Side-chain preferences of an antibody Fv against a head-to-tail stopper

The surface covered by the binder on its target, a head-to-tail stopper from Archangiaceae, consisted of a proline-rich stretch, a neighbouring strand and several surrounding loops. The binder was an antibody Fv, numbered here sequentially along each chain. All structures and binding changes described were predictions of a computational model, not experimental observations.

Target sequence: MSSIIAEDMRQTLYIAKSTGPDFRGTETYGPAGPAPCRCEPSGRMVRAADGRQVVAEFFILTTAKVTVDDIVWPPGEDHTKVGASRKPLKAAPIVDLETGQVDHYEVSL

Starting design: VH: QVQLVQSGAEVKKPGASVKVSCKAFGYTFTEYTMHWVRQAPGQGLEWVGWINPEYGIKNYAQKFQGRVTMTRDTSISTAYMELSRLRSDDTAVYYCARSTYSGSGLDIWGQGTMVTVSS VL: DIQMTQSPSSVSASVGDRVTIACRASESVSKDLNWYQQRPGKAPQLLIYAASNLASGVPSRFSGSGSGTDFTLTINSLQPEDFATYYCQQDYFAETTFGGGTKLEIK

A model of the two together, with the target as the first chain:
Amino acid sequence: MSSIIAEDMRQTLYIAKSTGPDFRGTETYGPAGPAPCRCEPSGRMVRAADGRQVVAEFFILTTAKVTVDDIVWPPGEDHTKVGASRKPLKAAPIVDLETGQVDHYEVSL
Amino acid sequence: QVQLVQSGAEVKKPGASVKVSCKAFGYTFTEYTMHWVRQAPGQGLEWVGWINPEYGIKNYAQKFQGRVTMTRDTSISTAYMELSRLRSDDTAVYYCARSTYSGSGLDIWGQGTMVTVSS
Amino acid sequence: DIQMTQSPSSVSASVGDRVTIACRASESVSKDLNWYQQRPGKAPQLLIYAASNLASGVPSRFSGSGSGTDFTLTINSLQPEDFATYYCQQDYFAETTFGGGTKLEIK
């Protein structure tokens, strides 16, 4: 059974998954891949993964798994360029209570 | 060396299903999204959907929702597209195509699989 | 549903000519626009990605430009091997869409 929220995901988010730091401690990433999303401007304060209070630029719903270690490109950003990417401030699974399975992810950038 | 090799041509009757395979060579299969695109005779290109081979995440064109299933077997670097309840207007060449590293564009295409649906 | 309109639907030109093919999106697709070449009986080949970037191995006589809704593919100094059909494709929206194609014939 498909998620009702997935039908509202008309936009494309690009995600490059973290592959961990290199020997110098620089984070590395795999190829950018698409995911369906709904991206909205935010302006809400969020608590980032490191505990800082930050105003999020975007709030994103997506069916793809996203973690705070990954990098993402919101719709309209140049996903051919790492410098145009964003590191998620927060990423959380939203579970379907009927099935107990993850339905989608909420991501704050 | 990088290539995609598809299964052979199929002739089907209306109401049947078809499953086309696409085997990847020369690159790490799980790292790139695989797309499926079809082309009816004398017509343009029509996107069917994609699959992320690592996690099995899929996205289908609305037109094919409920009739298409995309799967993969990472142990043999092979993607599959199954289309059910075939109609005569499903007659087309079906291509698999790999995304670029950045995700922009489809840089490696299979040779195509002709699927003919006739009574 | 987003519509991608190519013009012209066909064009006839001589070797050495400059040819321009247009693609218009019904909604903004930012720079997320790709171009493909398809020779008769062959699979498509990526030509341009993200509006203006040449794919690997593509001759420099090809160039792409545009953003938003209006995009062009330009072929400078047309060669006999450029006889083909050209397609644009947007990948900004989750349901990606191809244009109807432009058939280029060499006089």

In the starting model, VH Glu31, Tyr32 and Tyr101 gathered around target Pro31, while VH Thr33 and Trp50 covered target Pro34 to Pro36. The third loop of VH reached target His79 and Thr80, and the third loop of VL ran alongside target Arg10 to Thr12. Each variant was made from, and compared with, the best design up to that point, termed the template.

VH T33L replaced a threonine in CDR-H1 that rested against target Pro34. Following this substitution, predicted binding was greatly reduced, and the starting design remained the template. No reliable bound arrangement emerged, so the cause could only be inferred: the space beside the proline ring may have been too small for leucine.

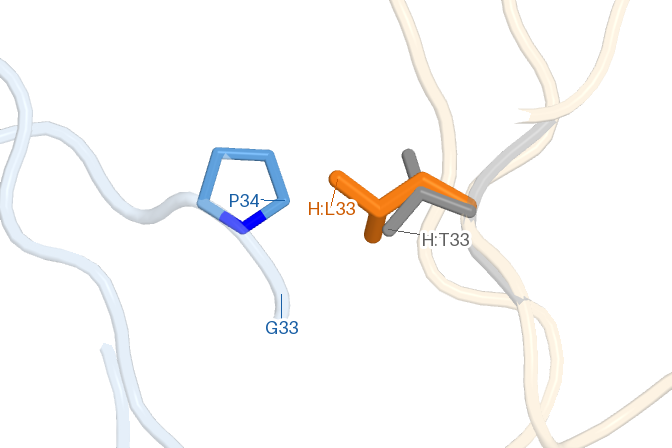
VH T33L, superimposed on the template's pose near target Gly33 and Pro34, with the old side chain in gray, the new one in orange and target residues in blue. Only one of the repeated predictions is pictured each time, with dashes for its possible hydrogen bonds; some don't hold up in repeat predictions, and the text doesn't count them.

VL D91Q exchanged an aspartate in CDR-L3 that only grazed target Thr12 and Tyr14. The substitution rendered the modelled binding much tighter, and this variant became the template. Gln91 formed a hydrogen bond with target Tyr14; elsewhere, VL Tyr92 gained one with target Gln11, and VH Asn59 settled against target Pro36. The longer, neutral amide probably reached the tyrosine more easily while avoiding the cost of partly burying a charge.

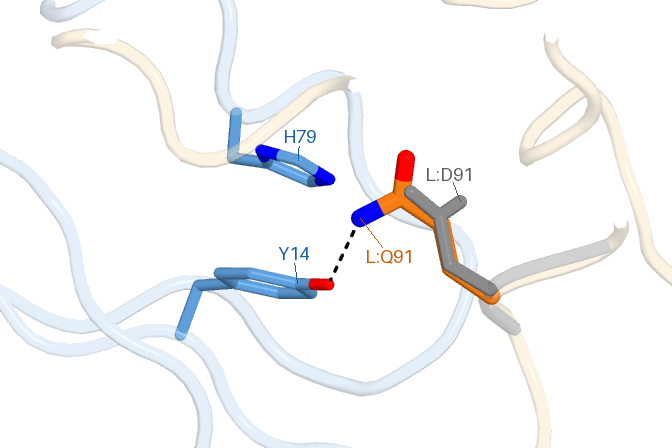
VL D91Q with target Tyr14 and His79.

VH I57L altered a CDR-H2 isoleucine that, in this template, made only marginal contact with target Thr63 and Ala64. Its effect was to strengthen predicted binding, and it was carried forward. Leu57 packed against both target residues. Since the two side chains are equal in size, the gain was probably a matter of shape, with leucine branching farther from the backbone and meeting the target loop more closely.

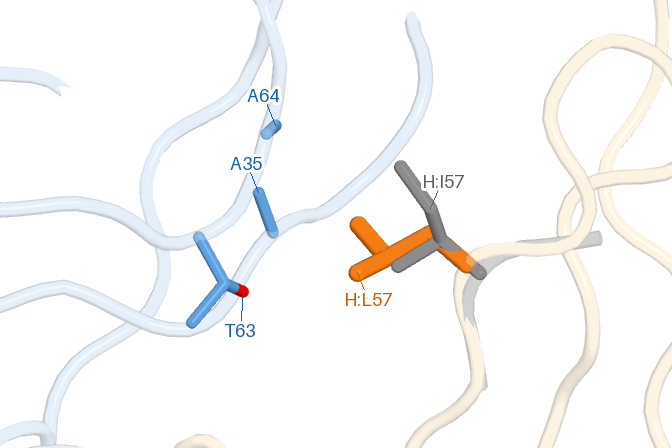
VH I57L with target Ala35, Thr63 and Ala64.

VH Y101S removed a CDR-H3 ring that lay over target Gly30 and Pro31 and whose hydroxyl bonded to the backbone of target Tyr29. The variant was predicted to bind about as well as the template and was not adopted. Ser101 kept only the existing main-chain hydrogen bond with target Ala32, while VL Asp32 gained a bond to target His79. Either the ring contributed less than its contacts suggested, or the new bond offset its loss.

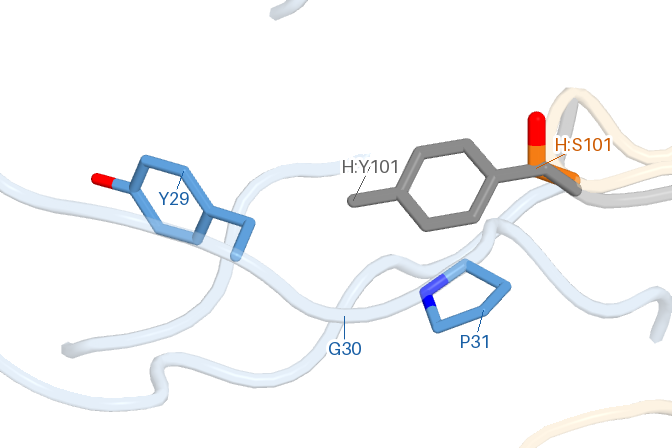
VH Y101S with target Tyr29, Gly30 and Pro31.

VH E31W/S99E changed a CDR-H1 glutamate lying against target Pro31 and a CDR-H3 serine that scarcely reached target Ala32. Judged against the template, the variant's computed hold was far looser, and it was set aside. It could not be placed on the target with confidence. The bulk of tryptophan or a new charge in a sheltered position might have been responsible, but their effects could not be separated.

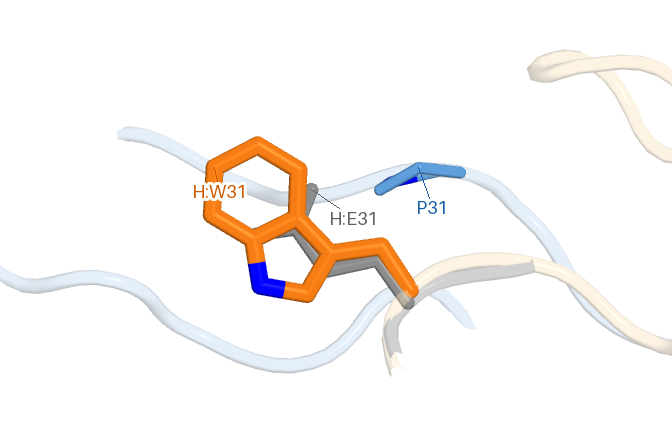
VH E31W, superimposed on the template's pose, with target Pro31.

VH T33F put an aromatic ring in place of the threonine adjoining target Pro34. With this substitution, predicted binding fell sharply, and the threonine was retained. As with leucine, the model gave no dependable complex. Both replacements were larger than threonine and lacked its hydroxyl, which suggested a need for small size, polarity or both.

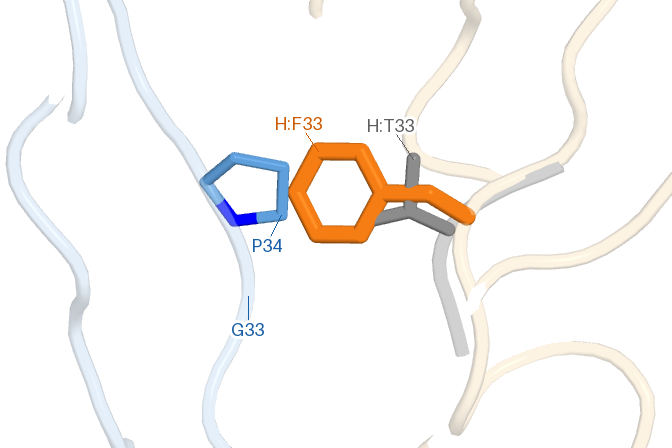
VH T33F with target Gly33 and Pro34.

VH Y101M/VL A94L replaced the tyrosine spanning target Tyr29 to Ala32 together with a CDR-L3 alanine, which touched target Pro36 and bonded through its backbone to target Arg10 and Thr12. The pair rendered the modelled association much weaker and was not kept. Both new residues preserved the local contacts, apart from the bond to target Tyr29. Elsewhere, VL Asp32 gained a bond to target His79, but VL Glu27 lost its salt bridge to target Arg10, VL Tyr92 its bond to target Gln11, and VH Leu57 its contact with target Thr63. Because VH position 101 had tolerated serine, crowding by the new leucine seemed the likelier cause, although it was not tested alone.

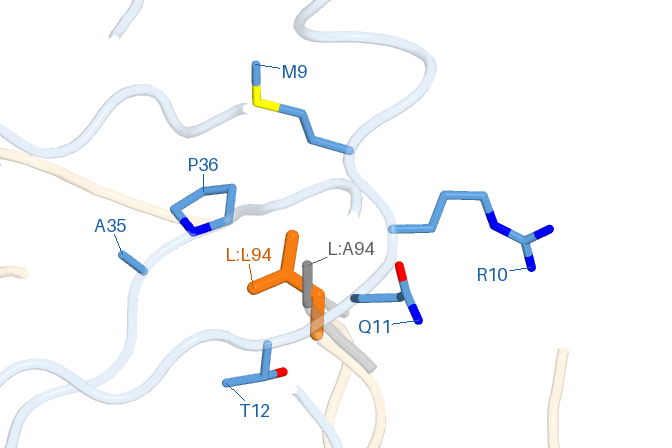
VL A94L with target Met9 to Thr12, Ala35 and Pro36.

VL D32T substituted a CDR-L1 aspartate that brushed target Gly76 and His79. It made the Fv bind far worse in the prediction, so the template stood. Thr32 had no persistent contact with the target. The loss of such light contacts hardly explained so large a decline, though a short, neutral, branched side chain may have been a poorer neighbour for the histidine than a carboxylate.

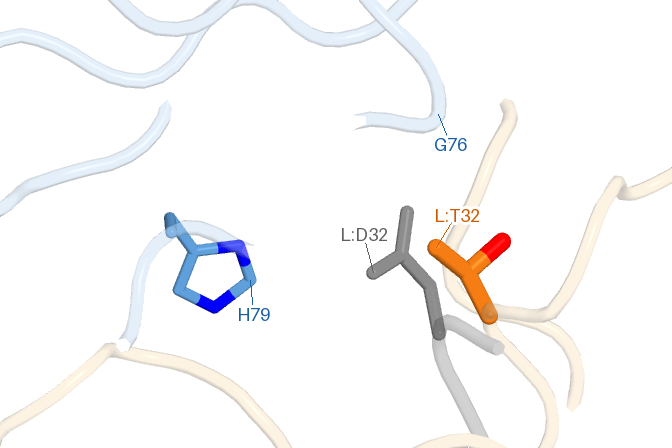
VL D32T with target Gly76 and His79.

VH E31D/VL D32E shortened the acidic residue on target Pro31 and lengthened the one near target Gly76 and His79. Relative to the template, the predicted hold was firmer, and both substitutions were carried forward. VH Asp31 still lay against the proline, whereas VL Glu32 now packed against target His79 and formed a hydrogen bond with it. The extra methylene plausibly brought the carboxylate within easier reach of the imidazole, but neither substitution could be credited individually.

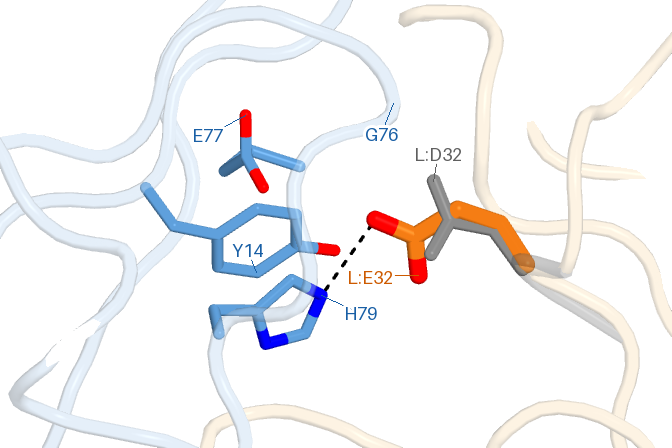
VL D32E with target Tyr14, Gly76, Glu77 and His79.

VH D31V/S102Y changed the aspartate on target Pro31 and a CDR-H3 serine that touched target Thr80 and bonded through its backbone to target His79. After these substitutions, computed binding was essentially unaltered, and the template was retained. Val31 and Tyr102 reproduced the earlier contacts. Both positions appeared permissive, as might be expected where a bond uses the main chain or a side chain can point toward solvent, although opposing effects could have cancelled.

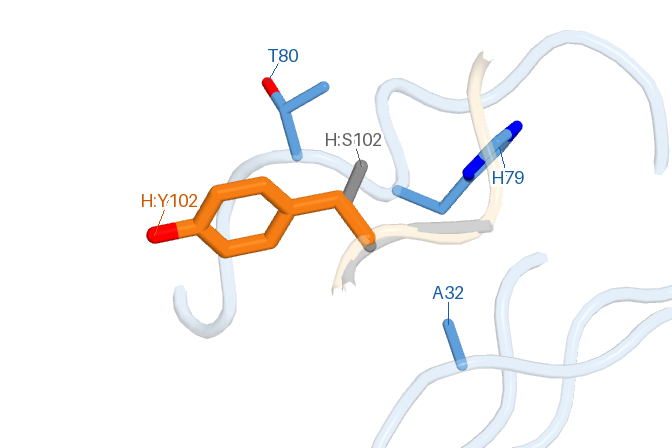
VH S102Y with target Ala32, His79 and Thr80.

VH W50L/S104N replaced the CDR-H2 tryptophan covering target Pro34, Ala35 and Pro36 and a CDR-H3 serine hydrogen-bonded to target His79. Their joint effect was to weaken predicted binding severely, and neither was kept. The model settled on no convincing binding mode. Prolines stack well on broad aromatic faces, which leucine cannot supply, but a disturbed bond to the histidine may also have contributed.

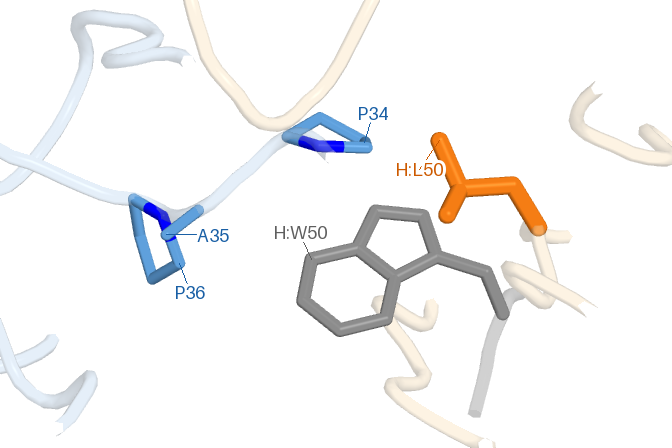
VH W50L with target Pro34, Ala35 and Pro36.

VL F93N exchanged a CDR-L3 phenylalanine that lay along target Arg10 and made a backbone hydrogen bond to target Thr12. The resulting Fv was predicted to bind much worse and was discarded. Its position on the target was too uncertain for contacts to be assigned. A small polar amide presumably could not replace the flat surface that the ring had offered the arginine.

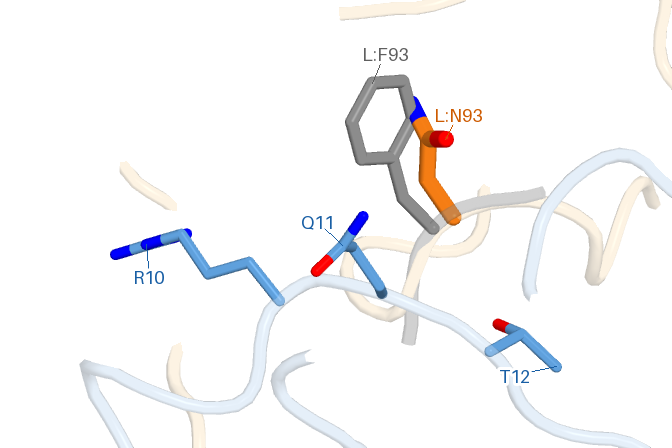
VL F93N with target Arg10, Gln11 and Thr12.

VH D31M/VL A94M introduced methionines in place of the aspartate on target Pro31 and the alanine contacting target Arg10, Thr12 and Pro36. Compared with the template, the variant's modelled grip was far looser, and it was not taken further. Both methionines kept the same partners, so the contacts offered no explanation. However, VH position 31 had accommodated several side chains, whereas both variants that enlarged VL Ala94 fared badly, pointing tentatively to limited room around the alanine.

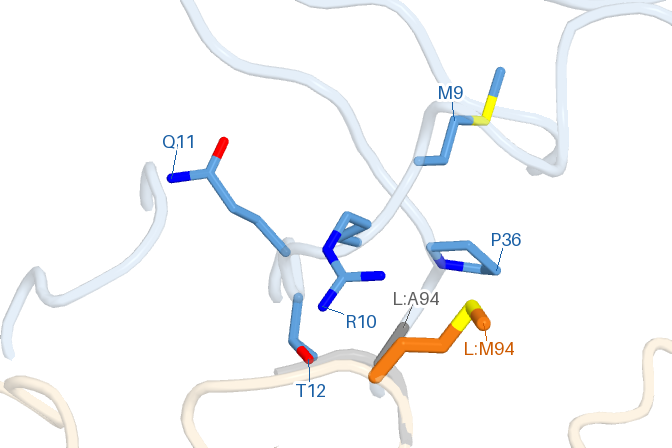
VL A94M with target Met9 to Thr12 and Pro36.

VL S30G removed a CDR-L1 side chain that was hydrogen-bonded to the backbone of target Gly76. Following its removal, predicted binding was about the same, and the serine stayed in the template. Gly30 made no lasting contact with the target. The bond was probably worth little, as is common where water can readily take the place of a polar partner.

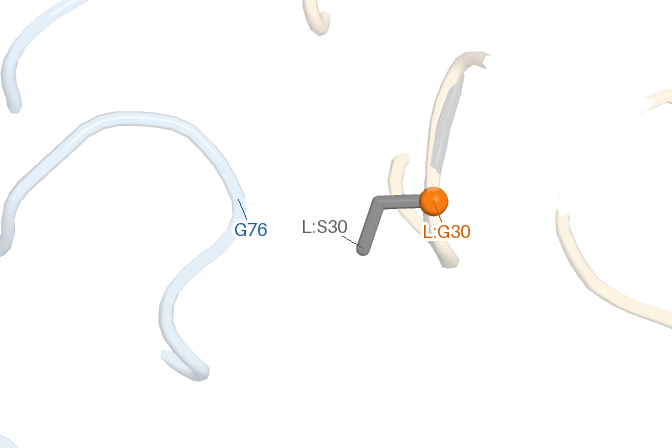
VL S30G with target Gly76.

VH Y55A truncated a CDR-H2 tyrosine that leaned on target Lys17. The substitution left the modelled association neither appreciably tighter nor weaker, and it was not adopted. Ala55 no longer engaged the target consistently, suggesting that packing against the flexible lysine had added little.

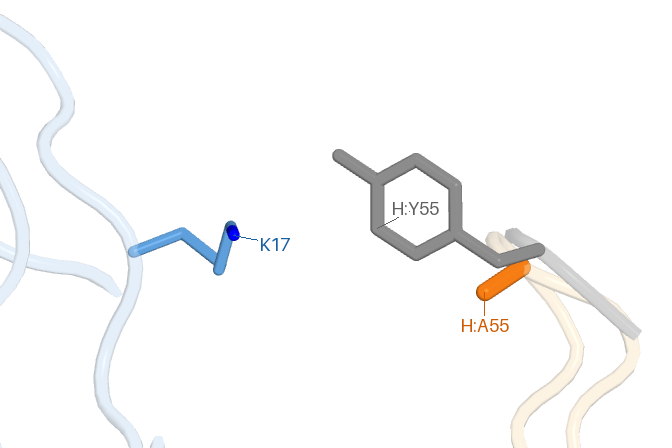
VH Y55A with target Lys17.

VL F93W enlarged the aromatic residue that rested on target Arg10 and bonded through its backbone to target Thr12. The result was a large reduction in predicted binding, and phenylalanine was retained. No trustworthy complex was obtained. Taken with the asparagine variant, this implied that aromatic character alone was insufficient and that the site suited the particular size and shape of a phenyl ring.

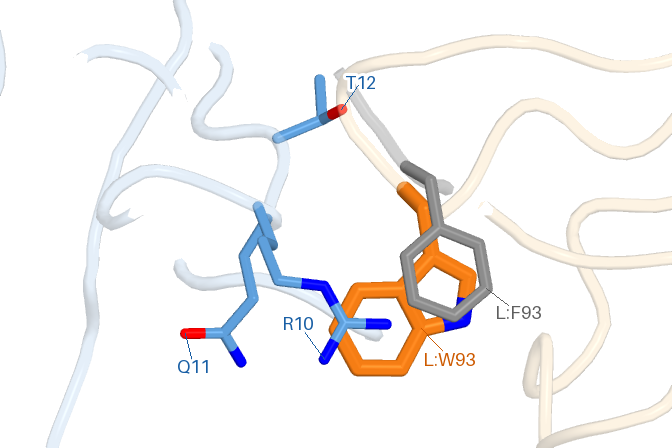
VL F93W with target Arg10, Gln11 and Thr12.

The best design overall carried VH E31D/I57L and VL D32E/D91Q. It was predicted to bind far better than the starting design, and its interface was modelled with confidence.

Final design: VH: QVQLVQSGAEVKKPGASVKVSCKAFGYTFTDYTMHWVRQAPGQGLEWVGWINPEYGLKNYAQKFQGRVTMTRDTSISTAYMELSRLRSDDTAVYYCARSTYSGSGLDIWGQGTMVTVSS VL: DIQMTQSPSSVSASVGDRVTIACRASESVSKELNWYQQRPGKAPQLLIYAASNLASGVPSRFSGSGSGTDFTLTINSLQPEDFATYYCQQQYFAETTFGGGTKLEIK

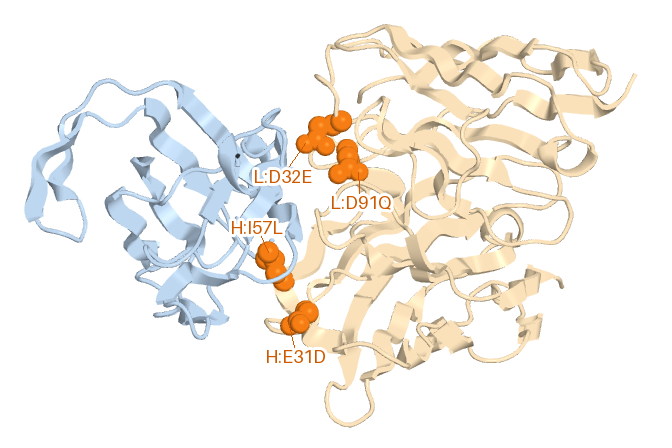
The whole final complex, with the target in pale blue, the binder in pale orange and the side chains that differ from the start as orange spheres.

Taken together, the predictions favored a close fit along the two target strands. Beside target Arg10 to Tyr14, this meant a neutral glutamine at VL 91, phenylalanine at VL 93 and probably a residue as small as alanine at VL 94, with the backbone of VL 92 to 94 supplying hydrogen bonds. Over target Pro34 to Pro36, it meant a compact threonine at VH 33 and, on the evidence of a paired substitution, a broad aromatic face at VH 50. Among the target loops, Thr63 and Ala64 were better matched by leucine than isoleucine at VH 57, and His79 appeared to prefer an acidic side chain at VL 32, most likely the longer glutamate.

The predictions were largely indifferent to smaller residues at VH 55, VH 101 and VL 30, and to the combination of valine at VH 31 and tyrosine at VH 102. They disfavored larger hydrophobic residues at VH 33, threonine at VL 32, and either a small polar residue or a larger ring at VL 93. With less certainty about the individual causes, they also argued against added bulk at VL 94, tryptophan at VH 31 combined with a charge at VH 99, and the joint replacement of VH Trp50 and Ser104.